Side-chain choices for a minibinder against a Streptosporangiales cytoplasmic protein

How does a small protein grip a surface that is both greasy and charged? The site on this target, a cytoplasmic protein from Streptosporangiales (possibly one domain of it), displays valine, leucine, isoleucine and aromatic side chains along its strands, with acids and bases among them. A binder has to cover nonpolar surface while leaving polar groups either water or a partner.

The target sequence is: MTSDSAAALDPAVTNPEHYQVVFENERVRVLEYTDKPGDRTTRHAHPDSVLVVLSSFRRRMYAADDSAHDLELTAGKVGWLAAQQHAGHNIGDTDSHALFIELKEGARTETGVLGPVGPAVR

The starting minibinder, 75 residues long, is: SLTEAEVLDVIIRNSEAARAHALRNRGEGRVTVRWDPDGDDMDDLPGYVVMPPAEGLDLLDSMLIVLRAQRRRLQ

Predicted complex (target, then binder):
Amino acid sequence: MTSDSAAALDPAVTNPEHYQVVFENERVRVLEYTDKPGDRTTRHAHPDSVLVVLSSFRRRMYAADDSAHDLELTAGKVGWLAAQQHAGHNIGDTDSHALFIELKEGARTETGVLGPVGPAVR
Amino acid sequence: SLTEAEVLDVIIRNSEAARAHALRNRGEGRVTVRWDPDGDDMDDLPGYVVMPPAEGLDLLDSMLIVLRAQRRRLQ
Repeated sequence: MTSDSAAALDPAVTNPEHYQVVFENERVRVLEYTDKPGDRTTRHAHPDSVLVVLSSFRRRMYAADDSAHDLELTAGKVGWLAAQQHAGHNIGDTDSHALFIELKEGARTETGVLGPVGPAVR
Repeated sequence: SLTEAEVLDVIIRNSEAARAHALRNRGEGRVTVRWDPDGDDMDDLPGYVVMPPAEGLDLLDSMLIVLRAQRRRLQ
């Protein structure tokens, strides 16, 4: 697939009701993510990102092969999201609120893990 | 549970501490950007990212701009 396919998987294009661009410069782009219990996103691609969790919520993550992995996100904590394609589903009873700090250049930490890792995730 | 304002205040304070650390270490080839200063489990899953200092400072400055704007909306 060409770079046009990568642009077509931009979260702000594929899921505009859930992802809003709130800041951008030459090195980072910040997306604000919101959803309600039961909301789903269609498949989208993130670059390497720092995840800032602003509310506690439960999320089912789907990989490109539709395998699923459930996560709990903790308000006030931060995680790391290695570049990946995924979709998600709010399977809890609380709203999701998070910031994705997308890195245009910088650290590459391969995790092999669907979804974010680190202190924000259980 | 923490209120939204309390959540933002915690993240802002931790981000400010991380920024101060990155600035103190700007002479290094790489710096640790750490958002969980009280966390002990550094070996398994990162509460931090290692990156060049210029990238770390820009990341943290960008985060703080957004976090402070979010905090102001609650006032």

Nothing here is measured: all structures and effects come from a model that predicts structure.

At the start, the binder's first helix rests on target Val52, Leu54 and Ala75, its loops reach Lys77, Val78 and Val117, and its second helix crosses Phe23 and Ile101 between Arg27 and Glu32. Each candidate is made from, and compared with, the best design so far, called the template. Changed residues always belong to the binder, and the partners they touch belong to the target.

What happens when Asp58His and Leu59Lys enter the second helix together? Asp58 hydrogen-bonds to Asn25 and lies against Arg27, while Leu59 rests on Val50 and Ile101. Predicted affinity decreases sharply, and the model cannot place the binder reliably. Lysine probably pays a high price for shedding water beside nonpolar residues, although the loss of the aspartate may contribute too.

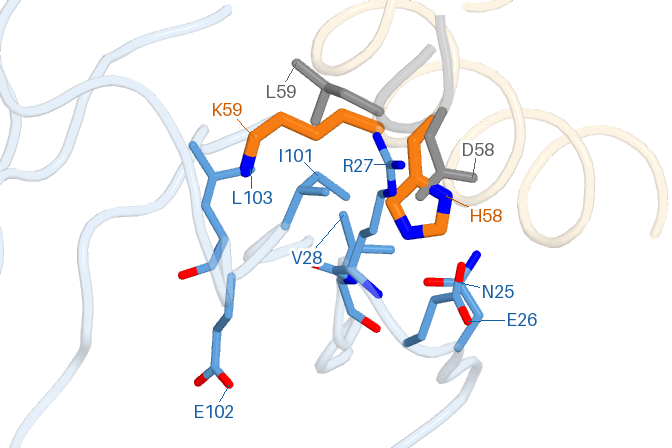
Leu59Lys and Asp58His are laid onto the template's pose near target Asn25, Arg27 and Ile101, with old side chains gray, new ones orange and target residues blue. Here and below, any dashes link polar atoms that lie close in one sampled model; only those that persist from model to model count as bonds in the text.

What about Met51Val with Arg73Glu? Met51, on the second strand, only grazes Leu103, and Arg73, on the second helix, forms a salt bridge with Glu32. Predicted binding is much weaker, with no dependable arrangement of the complex. Turning an attraction to Glu32 into a repulsion is a plausible cause, but this pair does not separate the two changes.

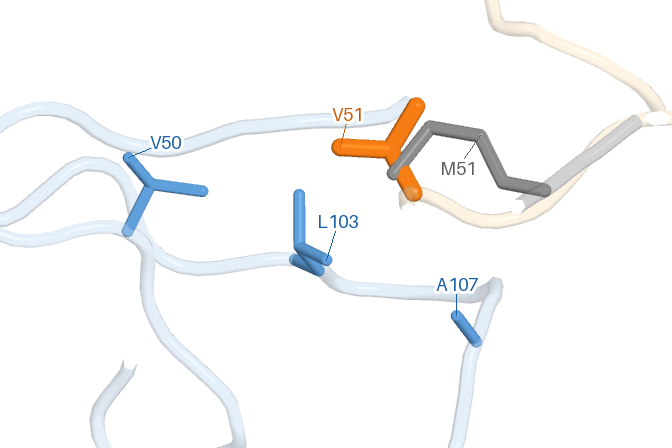
Met51Val is laid onto the template's pose beside target Val50, Leu103 and Ala107.

How does Gln70His fare, given that this second-helix glutamine hydrogen-bonds to Glu32? It is predicted to destabilize the complex greatly. The histidine merely brushes Glu32, His97 and Leu99, while binder Arg73 loses its salt bridge and binder Val66 loses contact with Val22. The rigid ring may fit poorly and disturb its neighbors, leaving Glu32 without a charged partner.

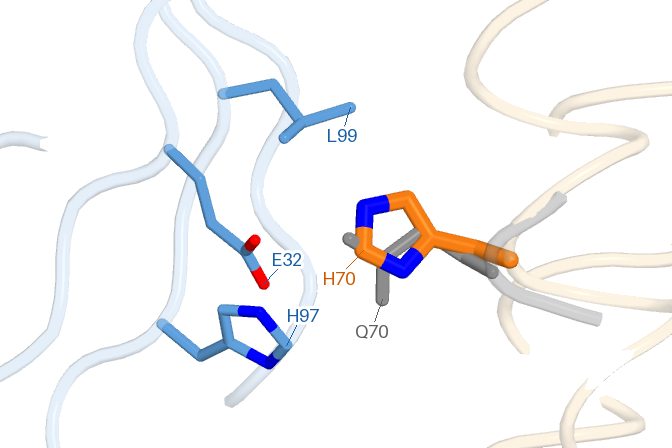
Gln70His is shown with target Glu32, His97 and Leu99.

What does Ile11Leu do in the first helix, where isoleucine sits against Val52 and Gly76? Predicted affinity increases, and this candidate becomes the template. Leucine touches the same two residues, so the contacts alone do not explain the gain. Moving the branch away from the backbone may help, since leucine generally suits a helix better than isoleucine does.

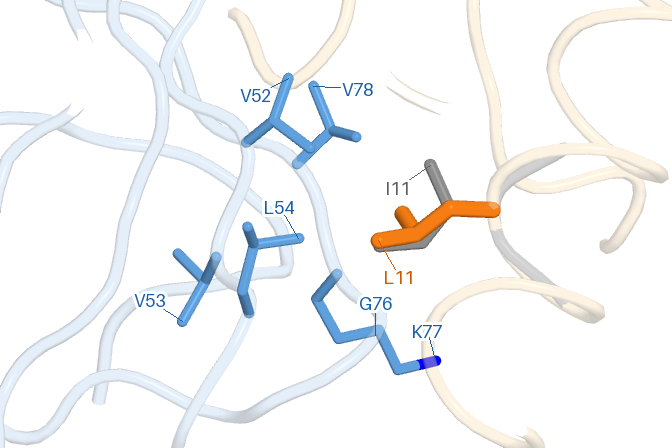
Ile11Leu appears beside target Val52, Leu54, Gly76 and Val78.

What follows from Leu11Glu together with Gly47Leu? Leu11 covers Val52 and Gly76, and the loop residue Gly47 lightly touches Val78 and Pro119. The pair is expected to reduce affinity severely. Leu47 settles against Gly79 and Pro119, but Glu11 only skims its neighbors, the binder shifts, and its Trp35 leaves Val50. A carboxylate probably suits this nonpolar patch badly, and the loop may also miss glycine's flexibility.

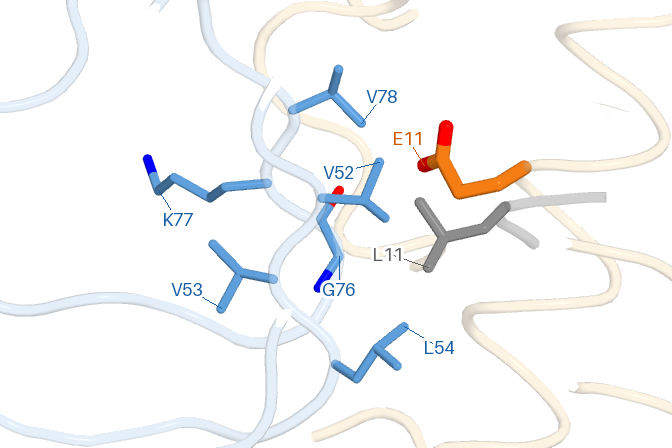
Leu11Glu is shown among target Val52, Gly76 and Val78.

What if Gln70Asn shortens the side chain that hydrogen-bonds to Glu32? Predicted binding is essentially unchanged, and the template keeps glutamine. Asparagine makes only glancing contact with Glu32, Leu54 and His97, and binder Val66 comes off Phe23. The hydrogen bond therefore seems dispensable. Unlike histidine, the small amide leaves the salt bridge of binder Arg73 intact, which may account for the difference.

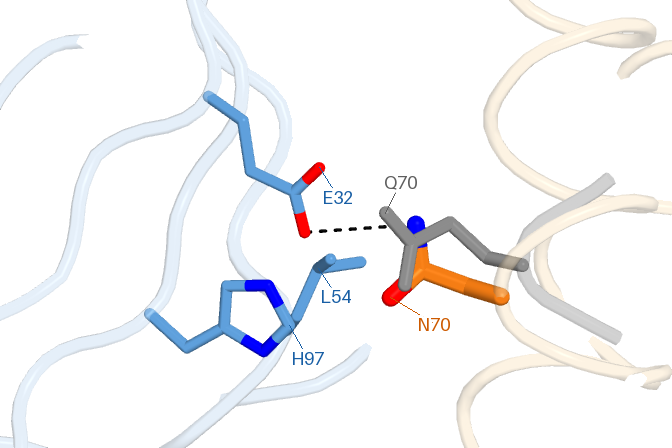
Gln70Asn is drawn with target Glu32, Leu54 and His97.

How does Leu59Lys behave alone? In the current template, Leu59 makes only faint contact with Val28, Val50, Ile101 and Leu103. Predicted binding is far weaker, and the model again finds no trustworthy placement. This change is thus damaging without Asp58His. Even a loosely fitted leucine can occupy surroundings that are probably too nonpolar for a charge.

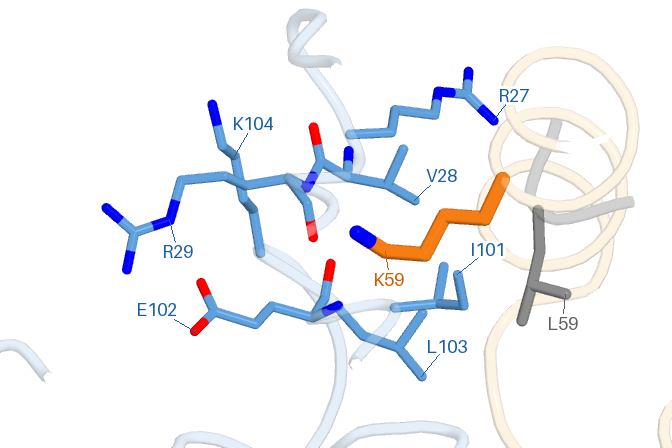
Leu59Lys is laid onto the template's pose near target Val28, Ile101 and Leu103.

What is the effect of Asp41Met, at a loop position with no lasting target contact? Predicted affinity stays about level, so the change is not kept. Methionine finds no steady partner either, and binder Asp36 loses its salt bridge to Lys77. Added hydrophobic surface presumably offers little when it has nothing to lie against.

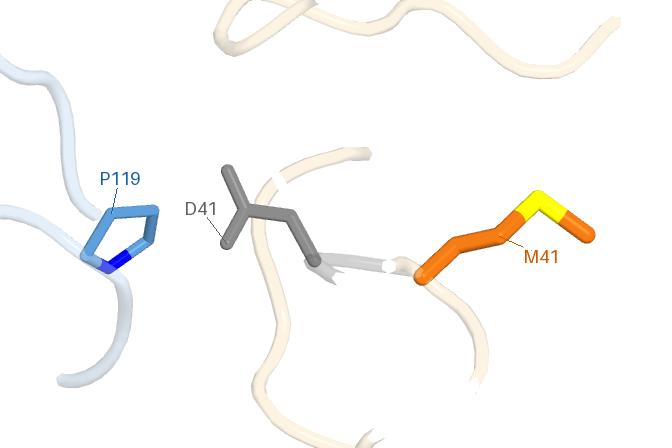
Asp41Met is shown with target Pro119.

How does the complex respond to Ser62Tyr, where the second-helix serine rests on Phe23? Predicted binding is reduced. Tyrosine reaches Phe23, Arg27 and Val28, but binder Asp58 loses Arg27 and binder Val66 loses Val22. The large ring seems to win its own contacts at its neighbors' expense, so touching more residues need not mean fitting better.

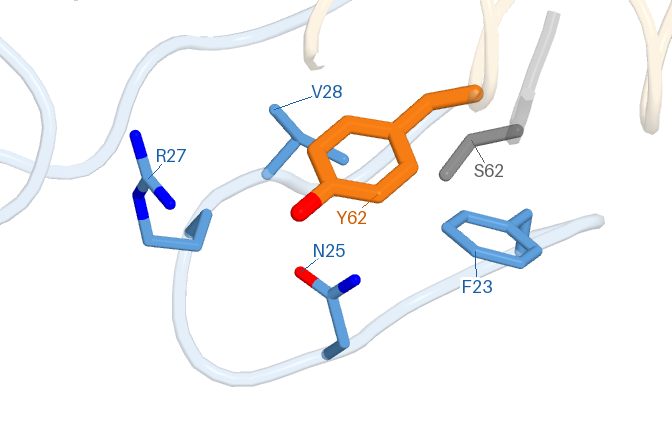
Ser62Tyr appears with target Phe23, Asn25, Arg27 and Val28.

What comes of two loop changes, Trp35Phe and Pro46Leu? Trp35 lies on Val50 and Val78, while Pro46 grazes Gly79, Trp80, Val117 and Gly118. Predicted affinity decreases steeply. Phe35 keeps both valines and Leu46 brushes Val78 and Trp80, but the binder moves and its Val66 leaves Val22. A smaller ring, a loop without proline's stiffness, or both could be responsible.

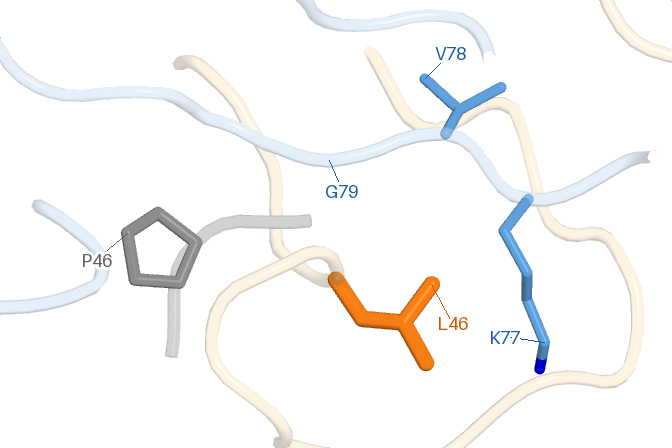
Pro46Leu is shown near target Lys77, Val78 and Gly79, with the old binder laid onto the new pose.

What if Glu55Gln and Ser62Asp move a negative charge along the second helix? Glu55 sits close to the like-charged Glu105, and Ser62 touches Phe23. The pair is expected to enhance affinity, and both changes join the template. Gln55 only skims Glu105, while Asp62 rests on Phe23 and Val28, hydrogen-bonds to Asn25 and forms a salt bridge with Arg27. Binder Tyr48 also gains Pro119. Relieved repulsion and new polar pairing are both plausible contributors, and their shares are unknown.

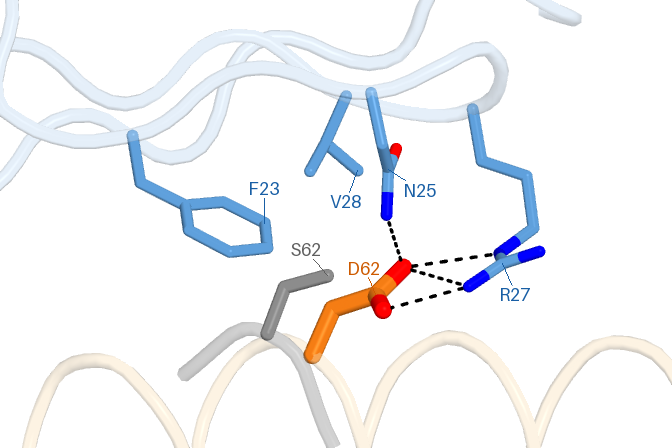
Ser62Asp is drawn beside target Phe23, Asn25, Arg27 and Val28.

How do Gln55Tyr and Asp62Val compare, replacing that light touch on Glu105 and those bonds to Asn25 and Arg27? Predicted binding is weaker. Tyr55 lies against Arg27 and Leu103, and Val62 retains Phe23 and Val28 without either polar bond. The binder shifts, its Asp58 bridges to Arg27, and its Pro46 leaves Val117. The result fits a useful role for the acid at position 62, though the tyrosine may carry a cost of its own.

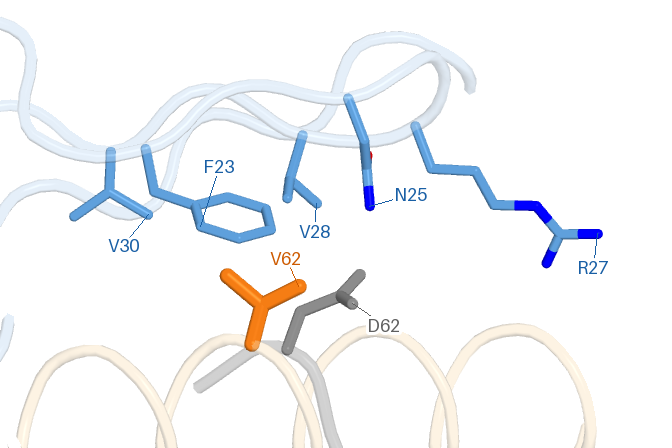
Asp62Val is shown among target Phe23, Asn25, Arg27 and Val28.

What does Val66Met do where the second-helix valine meets Phe23, Val30 and Leu99? Predicted binding is about the same, and valine stays. Methionine also reaches Ile101, and the shifted binder gains contacts, including a backbone hydrogen bond from its Pro46 to Trp80. Others disappear, such as that of binder Asp62 with Phe23 and the hydrogen bond from binder Gln70 to Glu32. The gains and losses appear to cancel.

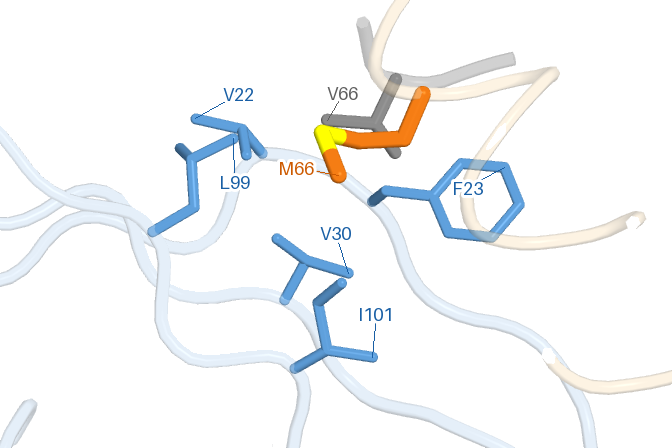
Val66Met appears with target Phe23, Val30, Leu99 and Ile101.

What happens when Gln70Arg puts a positive charge where glutamine hydrogen-bonds to Glu32? Predicted affinity holds roughly steady, and the template remains as it is. Arg70 forms a salt bridge with Glu32, but binder Arg73 loses its own. One arginine apparently just takes over the other's job.

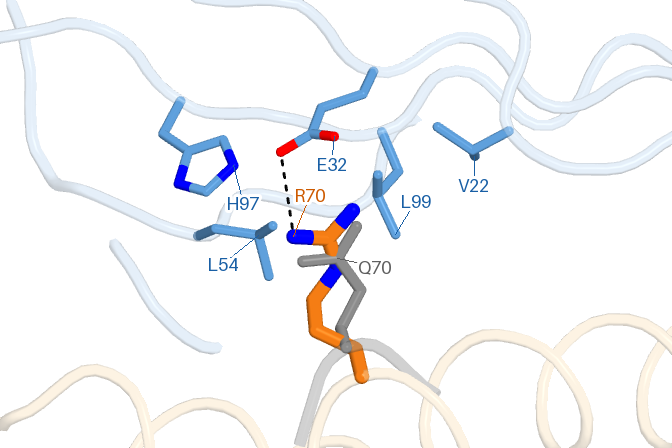
Gln70Arg is drawn with target Glu32, His97 and Leu99.

What about Val7Ala, which trims a first-helix side chain lying on Leu54 and Ala75? It is predicted to stabilize the complex and is carried forward. Alanine keeps only Ala75, but the binder shifts so that its Ser1 hydrogen-bonds to Ser56, its Leu2 meets Ala75 and its Glu4 meets Ser55, while its Pro46 leaves Val117. The smaller, helix-friendly residue may let the start of the chain settle closer to the target.

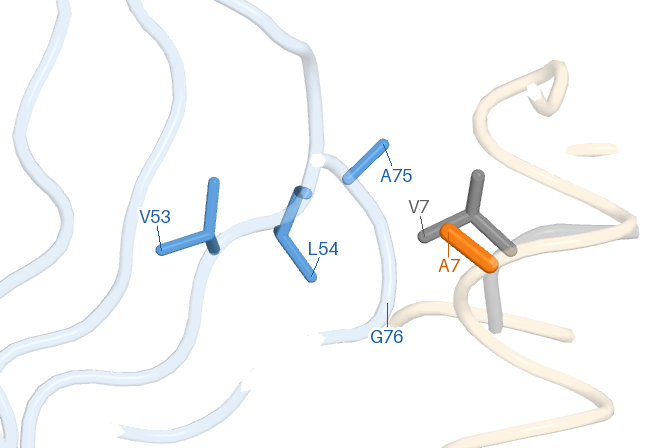
Val7Ala is shown beside target Leu54, Ala75 and Gly76.

How does Asp43Glu fare, in a loop where aspartate lies on Leu71 and hydrogen-bonds to the backbone of Glu72? Predicted binding is effectively unchanged, so aspartate remains. Glutamate only grazes Leu71, and binder Leu45 loses Gly79. Meanwhile binder Asp40 gains a salt bridge to Lys77 and binder Val50 reaches Val117, suggesting that the region rearranges enough to compensate.

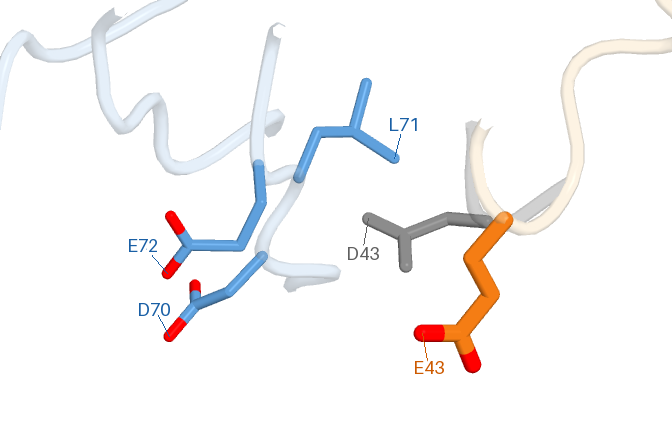
Asp43Glu appears alongside target Asp70, Leu71 and Glu72.

What does Glu4Tyr do in the first helix, where glutamate touches Leu54, Ser55 and His97 and hydrogen-bonds to that histidine? Predicted affinity decreases. Tyrosine keeps Leu54 and His97 but loses Ser55 and the hydrogen bond. As the binder shifts, its Ala7 and Leu11 gain contacts, while its Met42 comes away from Val53, Leu73 and Lys77. The cost may lie both in the missing bond and in the loosened loop.

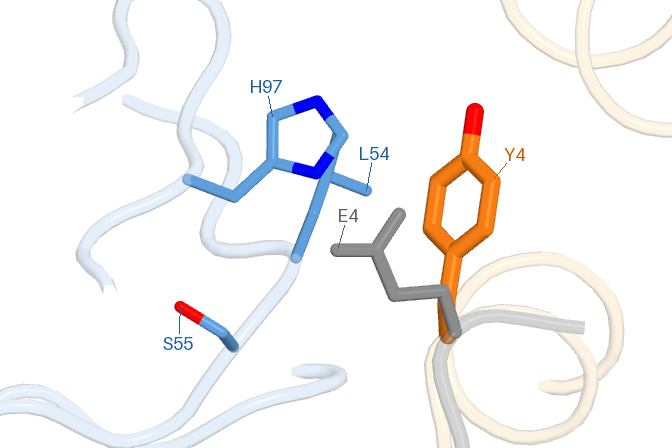
Glu4Tyr is drawn with target Leu54, Ser55 and His97.

The best design in this ranked series carries Val7Ala, Ile11Leu, Glu55Gln and Ser62Asp. Its predicted binding is far stronger than that of the start, and its interface is modelled with confidence.

Its sequence is: SLTEAEALDVLIRNSEAARAHALRNRGEGRVTVRWDPDGDDMDDLPGYVVMPPAQGLDLLDDMLIVLRAQRRRLQ

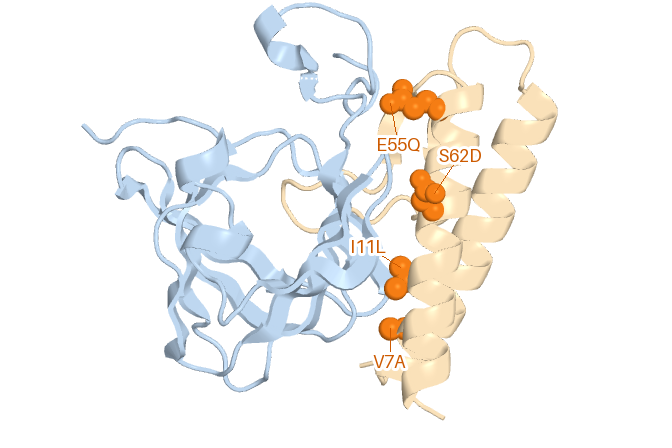
The whole final complex shows the target in pale blue and the binder in pale orange, with side chains that differ from the start as orange spheres.

So what does this target want from a binder? On the first helix, the predictions favor leucine at position 11 against target Val52 and Gly76, a small alanine at 7 against Ala75, and glutamate over tyrosine at 4 beside His97. In the middle of the binder, Trp35 and Met42 cover nonpolar surface around target Val78, and the backbones of binder Pro46 and Val50 bond to Trp80 and Val117, although none of these residues is tested alone.

On the second helix, the predictions favor a nonpolar center with complementary charges on either side. Binder Met63, Ile65 and Val66 cover the patch around target Phe23, Val30 and Ile101, with leucine kept at 59. Aspartate at 62 pairs with Asn25 and Arg27, favored together with neutral glutamine at 55 near Glu105, and one arginine, at 73 or 70, pairs with Glu32. The predictions argue against lysine at 59, tyrosine at 62 and histidine at 70. On the less direct evidence of paired changes, they also advise avoiding acids at 11 and 73, and the joint replacement of Trp35 and Pro46.